The site on this TerB family tellurite resistance protein from Runella sp. SP2 posed a problem of mixed chemistry. Its helices offered leucines, isoleucines and a tyrosine to cover, but acidic and basic side chains lay among them and in the adjoining loops. A partner had to bury the nonpolar surface while accommodating those charges.

Target sequence: MFNGCIEVRWGESLLALSFYNKTNMRMSPYIFSGLGSAAYALIKADGQERSLDSLSARYILLEQKPHGIQAINTFLLREHHNSTTEEAYHFAMDCFRKHRGKLTPEVKSKLLTVMEQIMEADNRISPREINFMEKFKDDLEKF

The starting binder, a 66-residue helical miniprotein: SRERERLRKIARFFRRLLAEVSDFLSDDDRELAERLLAKEDPSVEELEIVFNILLDGARKKQRAEQ

Here is the predicted structure of the unmutated complex.
């Protein structure tokens, strides 16, 4: 427990920043590998392999702390192999399943937020992307 | 157009990331990234080049922080 002037503040409070830092410090590189593969599957499921959609996903993944580079490496690996949506999704779910002990509600929420940012980067959300995200959320909740 | 708007958004983000990784780039890579990002409307291909430069810088920065 911090002293009284710290513990009663919210928003950009030191307590909120402390929880943010702990969550980022605990996230497994394997969870980020899963995220990178799931992001690829999302882009692939829309039926598009457009350079612009790929660039959008790449920069959003690269920005993520602490293992954004692990996510981007996995995303680029999927692109290099031209993996199917199903192959990439299965890989992502295997990463999450194998490391389910690290999928706290906070980590799950972050994964959903990042995937939603990628989906929304186009300013046009397709029915396929909506269906993908509903399935992703449901499956992620099973861990 | 909507595509052009998306490219401008990406370019703005890349300018911010360039500032973060600038110290980890070679002079040649930094100059190239700066030149491409100074264009009013960089192409998708030009932004892919910038992304690869920025990724290299981000990897070097990560290693220096380990």
């Amino acid at each position: 427990m911090f002293n009284g002037c710290i513990e009663v503040r919210w928003g950009e409070s030191l307590l909120a920043l402390s929880f943010y830092n702990k969550t980022n410090m605990r996230m497994s590189p394997y969870i980020f590998s899963g995220l990178g593969s799931a992001a690829y599957a999302l882009i692939k499921a829309d039926g598009q392999e457009r350079s612009l959609d790929s660039l959008s996903a790449r920069y959003i993944l690269l920005e993520q702390k602490p293992h954004g580079i692990q996510a981007i490496n996995t995303f680029l690996l999927r692109e290099h192999h031209n993996s199917t949506t199903e192959e990439a999704y299965h890989f992502a779910m295997d990463c999450f399943r194998k490391h389910r002990g690290k999928l706290t509600p906070e980590v799950k929420s972050k994964l959903l937020t990042v995937m939603e940012q990628i989906m929304e980067a186009d300013n046009r959300i397709s029915p396929r992307e909506i269906n993908f995200m509903e399935k992703f959320k449901d499956d992620l909740e099973k861990f | 157009s909507r595509e052009r708007e998306r490219l401008r958004k990406i370019a703005r983000f890349f300018r911010r990331l360039l500032a973060e990784v600038s110290d980890f780039l070679s002079d040649d890579d930094r100059e190239l990234a700066e030149r491409l990002l100074a264009k009013e409307d960089p192409s998708v291909e030009e932004l892919e080049i910038v992304f690869n430069i920025l990724l290299d810088g981000a990897r070097k920065k990560q290693r220096a922080e380990q």

The binder faced the site with its first and third helices. All structures and binding outcomes here were computed, and none was measured. Each design was built on the best one so far, called the current lead.

## Design 1

The R6K/A58Y variant was predicted to bind the target far less tightly than the current lead, at this point the starting sequence. The binder's Arg6 had formed salt bridges with the target's Asp53 and Asp122 and a hydrogen bond to its Ser56. Lysine, with less capacity for hydrogen bonding, kept the Asp53 bridge but lost the other polar links. The new Tyr58 lay against the target's Leu62, where alanine had only grazed Ile69. Either the thinner polar network or the added bulk could have been responsible.

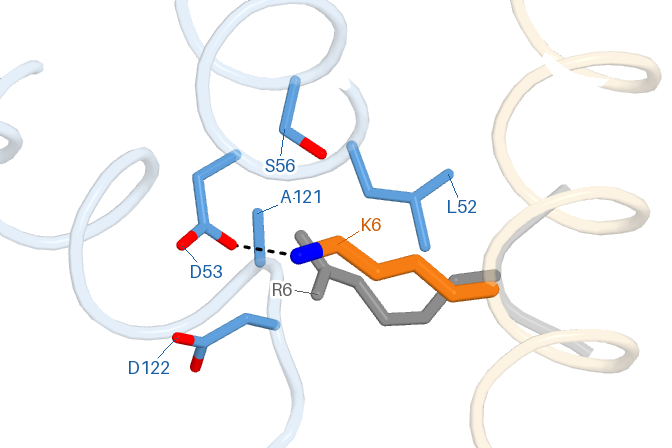
R6K beside the target's Leu52, Asp53, Ser56 and Asp122, with the old side chain gray, the new one orange and target residues blue. Only one of the repeated predictions is pictured each time, with dashes for its possible hydrogen bonds; some don't hold up in repeat predictions, and the text doesn't count them.

## Design 2

Set against the current lead, K9A/L47I was predicted to be a weaker binder. Alanine gave up the faint touch of the binder's Lys9 on the target's Tyr59. Ile47 met the target's Leu55 more fully than leucine had, but the binder's Val44 came away from the target's Ser51. A side chain branched so near the backbone may have shifted the third helix, though these small changes left the cause unclear.

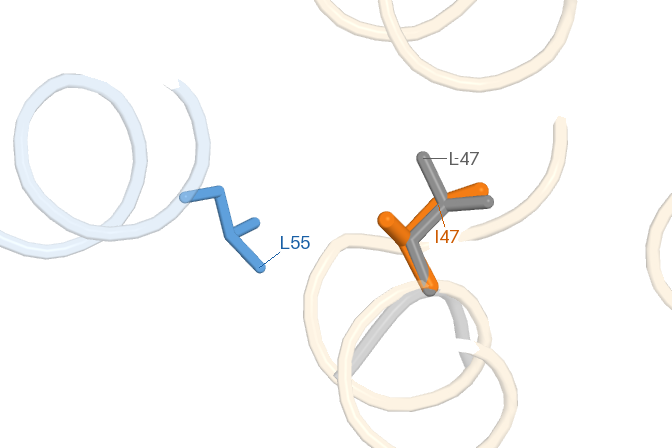
L47I next to the target's Leu55.

## Design 3

The expected effect of V44T/R59D on affinity was strongly detrimental. The binder's Val44 had rested on the target's Ser51, whereas the more polar threonine only skimmed that area. At binder position 59, arginine's hydrogen bond to the target's Asn73 disappeared, aspartate being much shorter and unable to donate one. The third helix had thus loosened at both ends of its contact face.

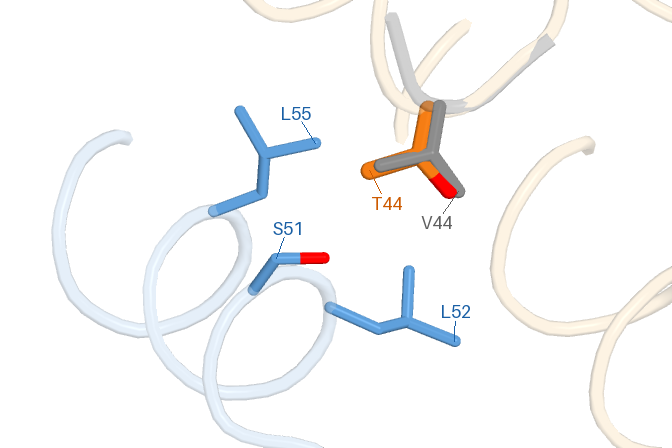
V44T near the target's Ser51, Leu52 and Leu55.

## Design 4

E48A/F51V would be expected to bind much less tightly than the current lead. The binder's Phe51 had spanned the target's Leu55, Arg58 and Ile72, while valine reached only Arg58. Ala48 lost glutamate's hydrogen bond to the target's Ser51 and most of its contact with Leu55. The binder's Arg6 also let go of the target's Asp53 and Ser56, suggesting that shrinking these central side chains disturbed both helices.

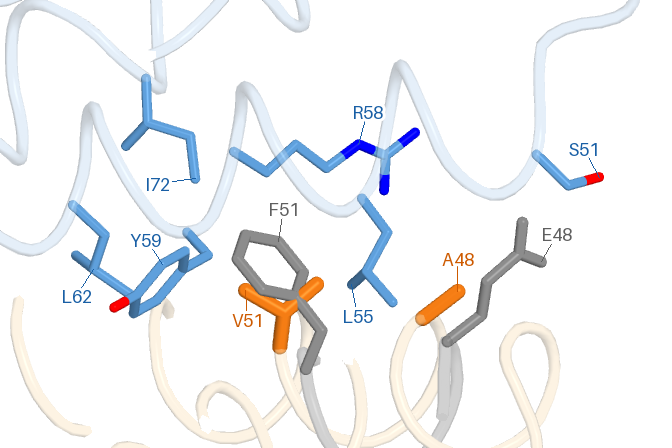
E48A/F51V with the target's Ser51, Leu55, Arg58 and Ile72.

## Design 5

Compared with the current lead, F51G/R59Y was modelled as a far weaker binder. No reliable bound arrangement emerged, so the new contacts could not be read. The edits removed the ring that had covered the target's Leu55 and Ile72, along with the arginine that had bonded to its Asn73. Glycine also tends to destabilize helices, which may have added to the damage.

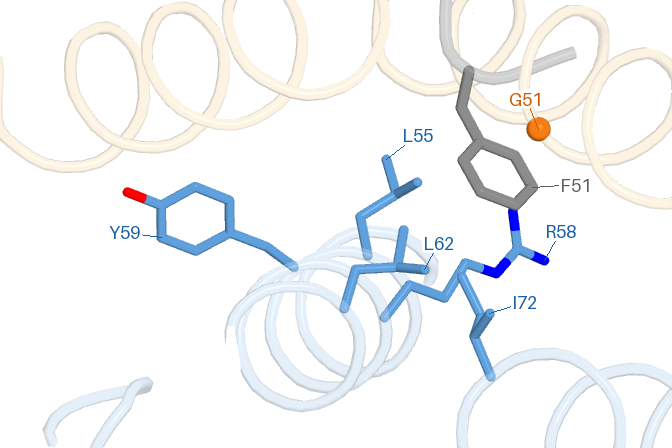
F51G amid the target's Leu55, Arg58 and Ile72.

## Design 6

For F13A/F51D, the predicted effect on affinity was detrimental. The binder's Ala13 still touched the target's Tyr59 but lost phenylalanine's contact with Glu63. Asp51 gave up the target's Ile72, stayed against its Leu55 and formed a salt bridge with its Arg58. That pairing may explain why the loss was milder than in the designs with valine or glycine here, although the accompanying edits differed.

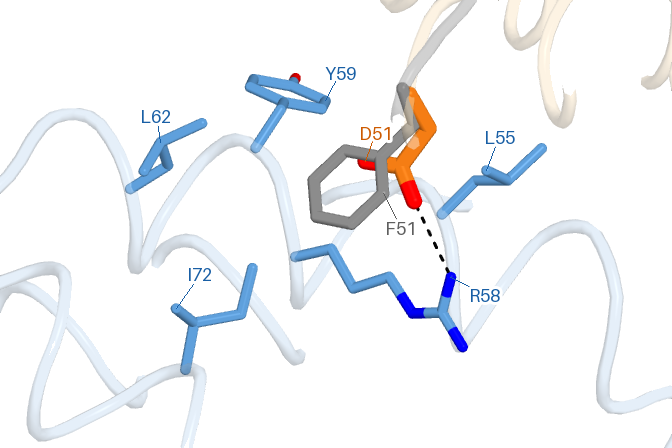
F51D with the target's Leu55, Arg58 and Ile72.

## Design 7

The E48L/R59W variant was expected to bind far more weakly than the current lead. The binder's Leu48 lay against the target's Leu55 and Arg58, and its Trp59 against the target's Ile69. These contacts came at the price of the hydrogen bonds from binder Glu48 to target Ser51 and from binder Arg59 to target Asn73. Extra nonpolar surface apparently could not replace those polar partners.

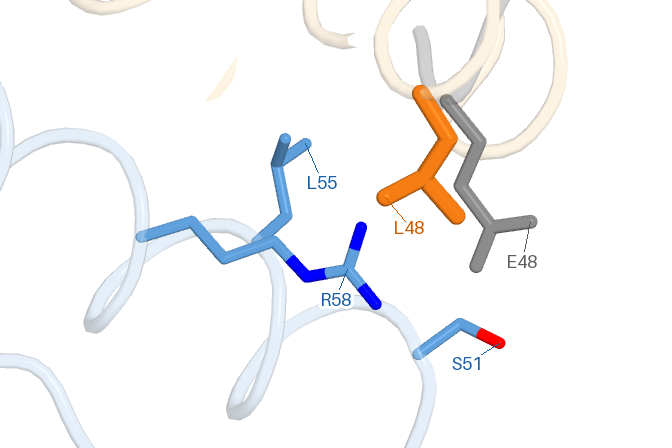
E48L beside the target's Ser51, Leu55 and Arg58.

## Design 8

Relative to the current lead, L7H/L47I was predicted to be a much weaker binder, and the complex could not be modelled with confidence. The binder's Leu7 had sat on the target's Leu52, a nonpolar setting ill suited to histidine. Since L47I had still allowed a defined complex in design 2, suspicion fell on L7H, though it was not tested separately.

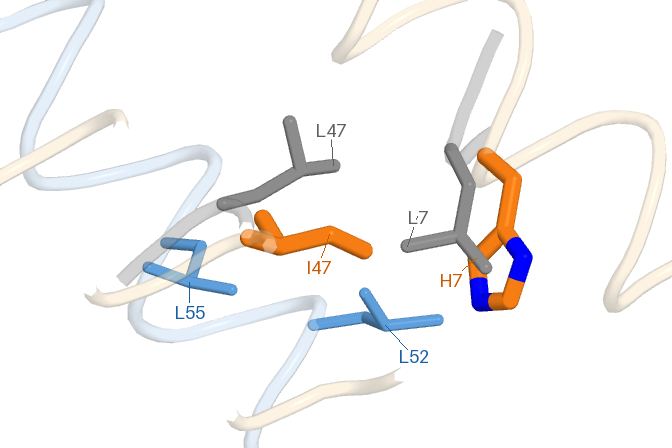
L7H/L47I with the target's Leu52 and Leu55.

## Design 9

The computed effect of R2N/E3D on affinity was beneficial, and this design became the current lead. The binder's Arg2 had pressed against the target's Arg124, placing like charges together. Neutral Asn2 removed that conflict and only brushed the target's Asn123. The binder's Asp3 retained glutamate's contact with the target's Leu52 and added a salt bridge to its Arg50. Both edits plausibly improved the charge match with these loops, and both were carried forward.

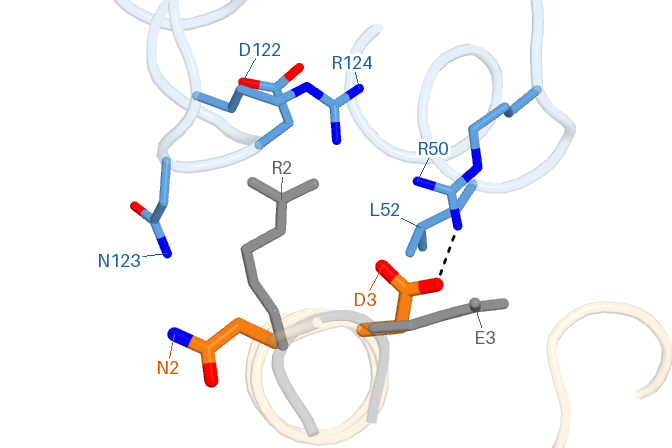
R2N/E3D near the target's Arg50, Leu52, Asn123 and Arg124.

## Design 10

D3Y/K9V was predicted to bind about as tightly as the current lead, which was retained. The binder's Tyr3 stayed on the target's Leu52 without the Arg50 salt bridge, and Val9, like lysine, scarcely reached the target's Tyr59. Meanwhile the binder's Asn2 settled against the target's Asn123, and its Arg6 bonded to the backbone of the target's Asp122. The bridge therefore looked dispensable, or was offset by these gains.

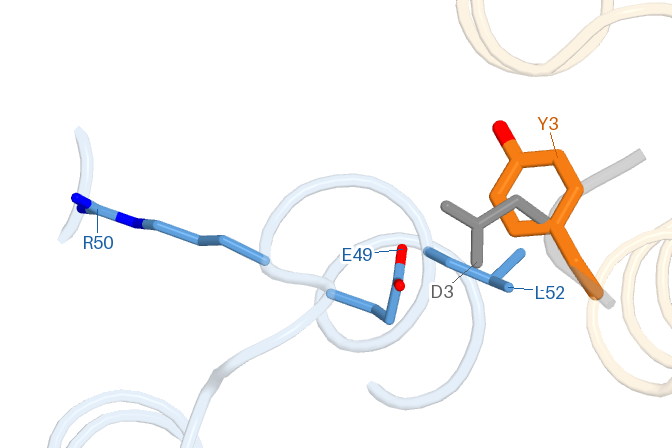
D3Y beside the target's Glu49, Arg50 and Leu52.

## Design 11

Set against the current lead, R6Y/R59Q was a far weaker binder in the prediction. The binder's Tyr6 kept a hydrogen bond to the target's Ser56 and ended arginine's close approach to Arg50, but lost the Asp53 salt bridge, the Ala121 backbone bond and the contact with Asp122. Binder Gln59 hardly reached the target's Ile69 and Asn73. Every replacement of Arg59 had now accompanied a large predicted loss, so that edit may have mattered as much as the tyrosine.

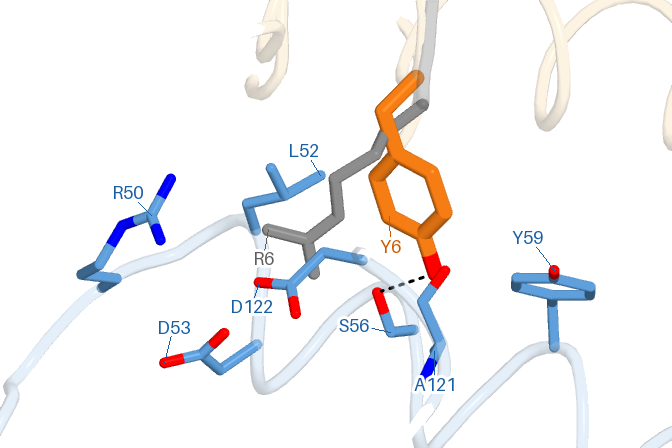
R6Y among the target's Arg50, Leu52, Asp53, Ser56, Ala121 and Asp122.

## Design 12

The expected effect of F14L/L55K on affinity was unfavorable. The binder's Phe14 had covered the target's Leu55 and Tyr59, whereas leucine made no lasting contact, and the binder's Leu17 also left the target's Leu62. Binder Lys55 kept the contact with the target's Ile72 and extended to Leu76, but brought a charge to a nonpolar patch. A new salt bridge from binder Glu48 to target Arg58 did not appear to compensate.

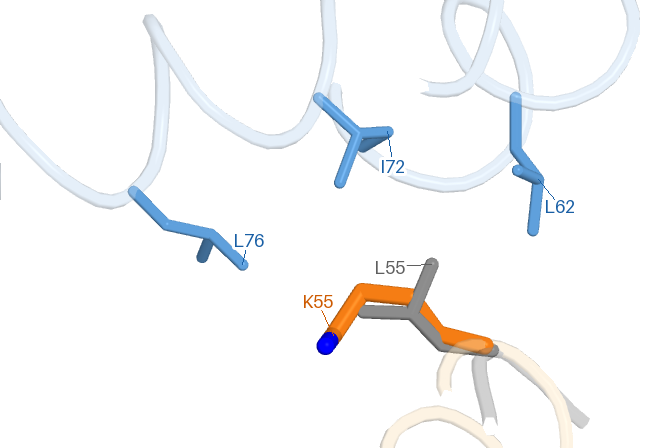
L55K near the target's Leu62, Ile72 and Leu76.

## Design 13

L17V/A58V would be expected to bind about as well as the current lead, and was not adopted. The binder's Val17 no longer reached the target's Leu62, but its Phe13 picked up that contact, perhaps making good the loss. Binder Val58, like alanine, only grazed the target's Ile69. Both positions seemed to tolerate a modest change in nonpolar size.

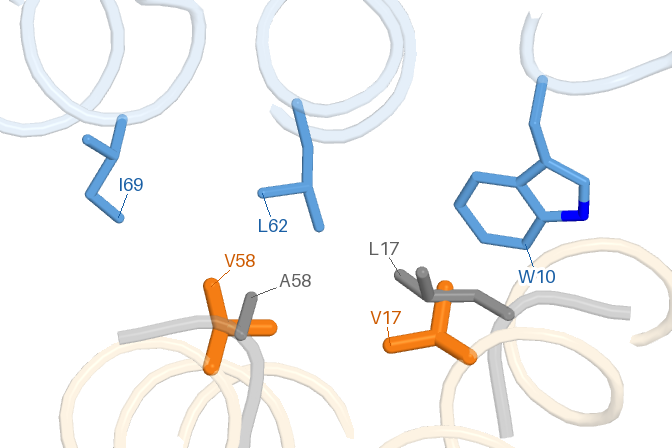
L17V/A58V with the target's Trp10, Leu62 and Ile69.

## Design 14

Compared with the current lead, L47I/L55R was modelled as a much weaker binder. Like lysine before it, binder Arg55 lay across the target's Ile72 and Leu76, where a charge probably fitted poorly. Ile47 again moved onto the target's Leu55, but the binder's Phe14 and Phe51 lost that residue, and its Val44 again left the target's Ser51. Gains at the edited positions thus coincided with looser packing nearby.

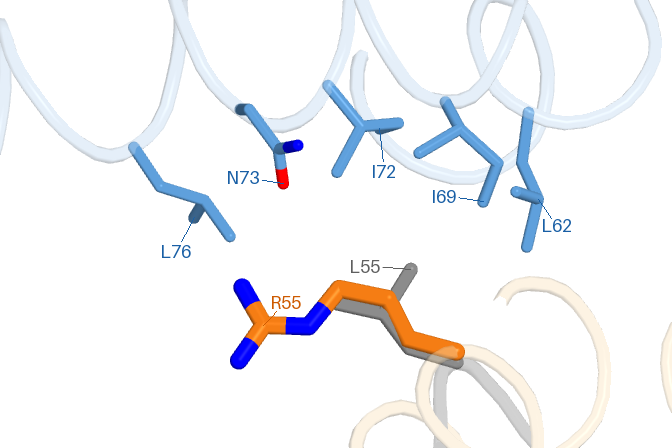
L55R beside the target's Ile69, Ile72, Asn73 and Leu76.

## Design 15

Essentially no effect on affinity was expected from R16H/L47M, and the current lead stood. Histidine dropped the salt bridge from the binder's Arg16 to the target's Glu63, suggesting that this pair contributed little. Binder Met47 touched the target's Leu55 as lightly as leucine had. Its unbranched chain may have been easier to accommodate than isoleucine.

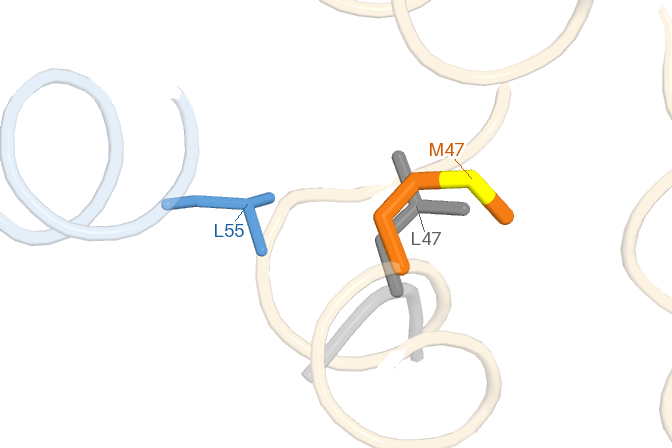
L47M next to the target's Leu55.

## Design 16

The R6L/R8N variant was predicted to bind more tightly than the current lead, and it took over that role. The binder's Leu6 gave up arginine's salt bridge and hydrogen bonds, yet fitted against the target's Leu52, Ser56, Ala121 and Asp122 without putting a positive charge near Arg50. A compact, neutral side chain may have suited this spot better than charged lysine or bulky tyrosine. Binder position 8 had no stable target contact before or after, though an indirect contribution remained possible. Elsewhere, the binder's Glu20 gained a salt bridge to the target's Lys65.

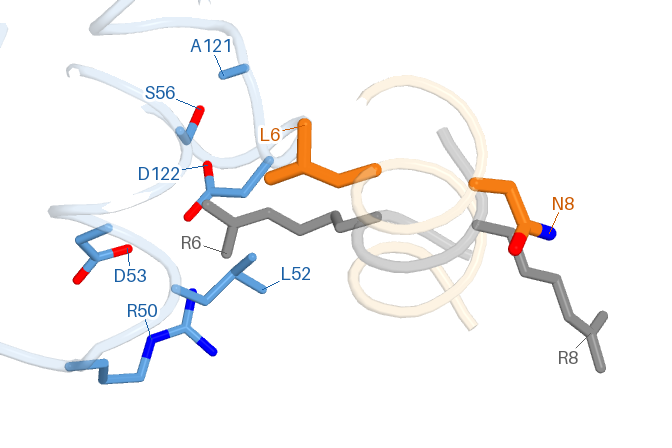
R6L/R8N with the target's Arg50, Leu52, Asp53, Ser56, Ala121 and Asp122.

## What the target wants

Design 16 was the best overall. It carried R2N/E3D/R6L/R8N, had a confidently modelled interface and was predicted to bind far better than the starting sequence.

Final sequence: SNDRELLNKIARFFRRLLAEVSDFLSDDDRELAERLLAKEDPSVEELEIVFNILLDGARKKQRAEQ

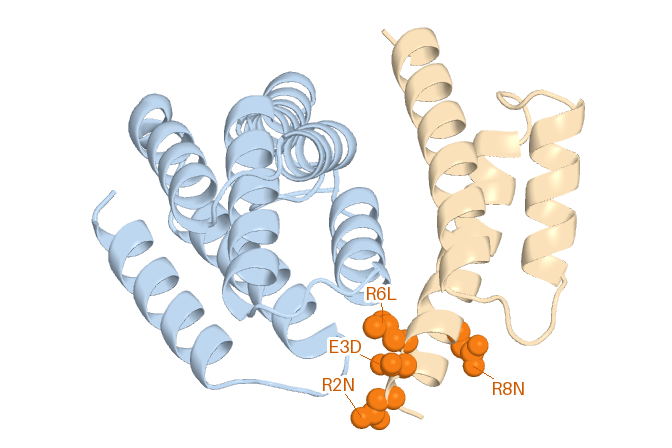
The final complex, with the target pale blue, the binder pale orange and side chains that differ from the start shown as orange spheres.

Because edits came in pairs, the preferences of single positions remain inferences. On the binder's first helix, the predictions favored leucines at 6 and 7 against the target's Leu52, followed by Ile10, Phe13 and Phe14 over the target's Leu55, Tyr59 and Leu62. They also favored less positive charge near the target's Arg50 and Arg124, with a neutral residue at binder position 2 and aspartate or tyrosine at 3.

On the third helix, they favored Val44 near the target's Ser51, a large aromatic at 51 reaching the target's Arg58 and Ile72, and a leucine at 55, also on Ile72. Binder Arg59, bonded to the target's Asn73, appeared worth keeping, as did Glu48. Binder positions 16, 17 and 58 tolerated the modest changes tried, and 47 accepted methionine.

The predictions argued against shrinking the binder's interface phenylalanines, or placing histidine at 7, isoleucine at 47 or a positive charge at 55. They also argued against trading the polar side chains at binder positions 48 and 59 for nonpolar bulk.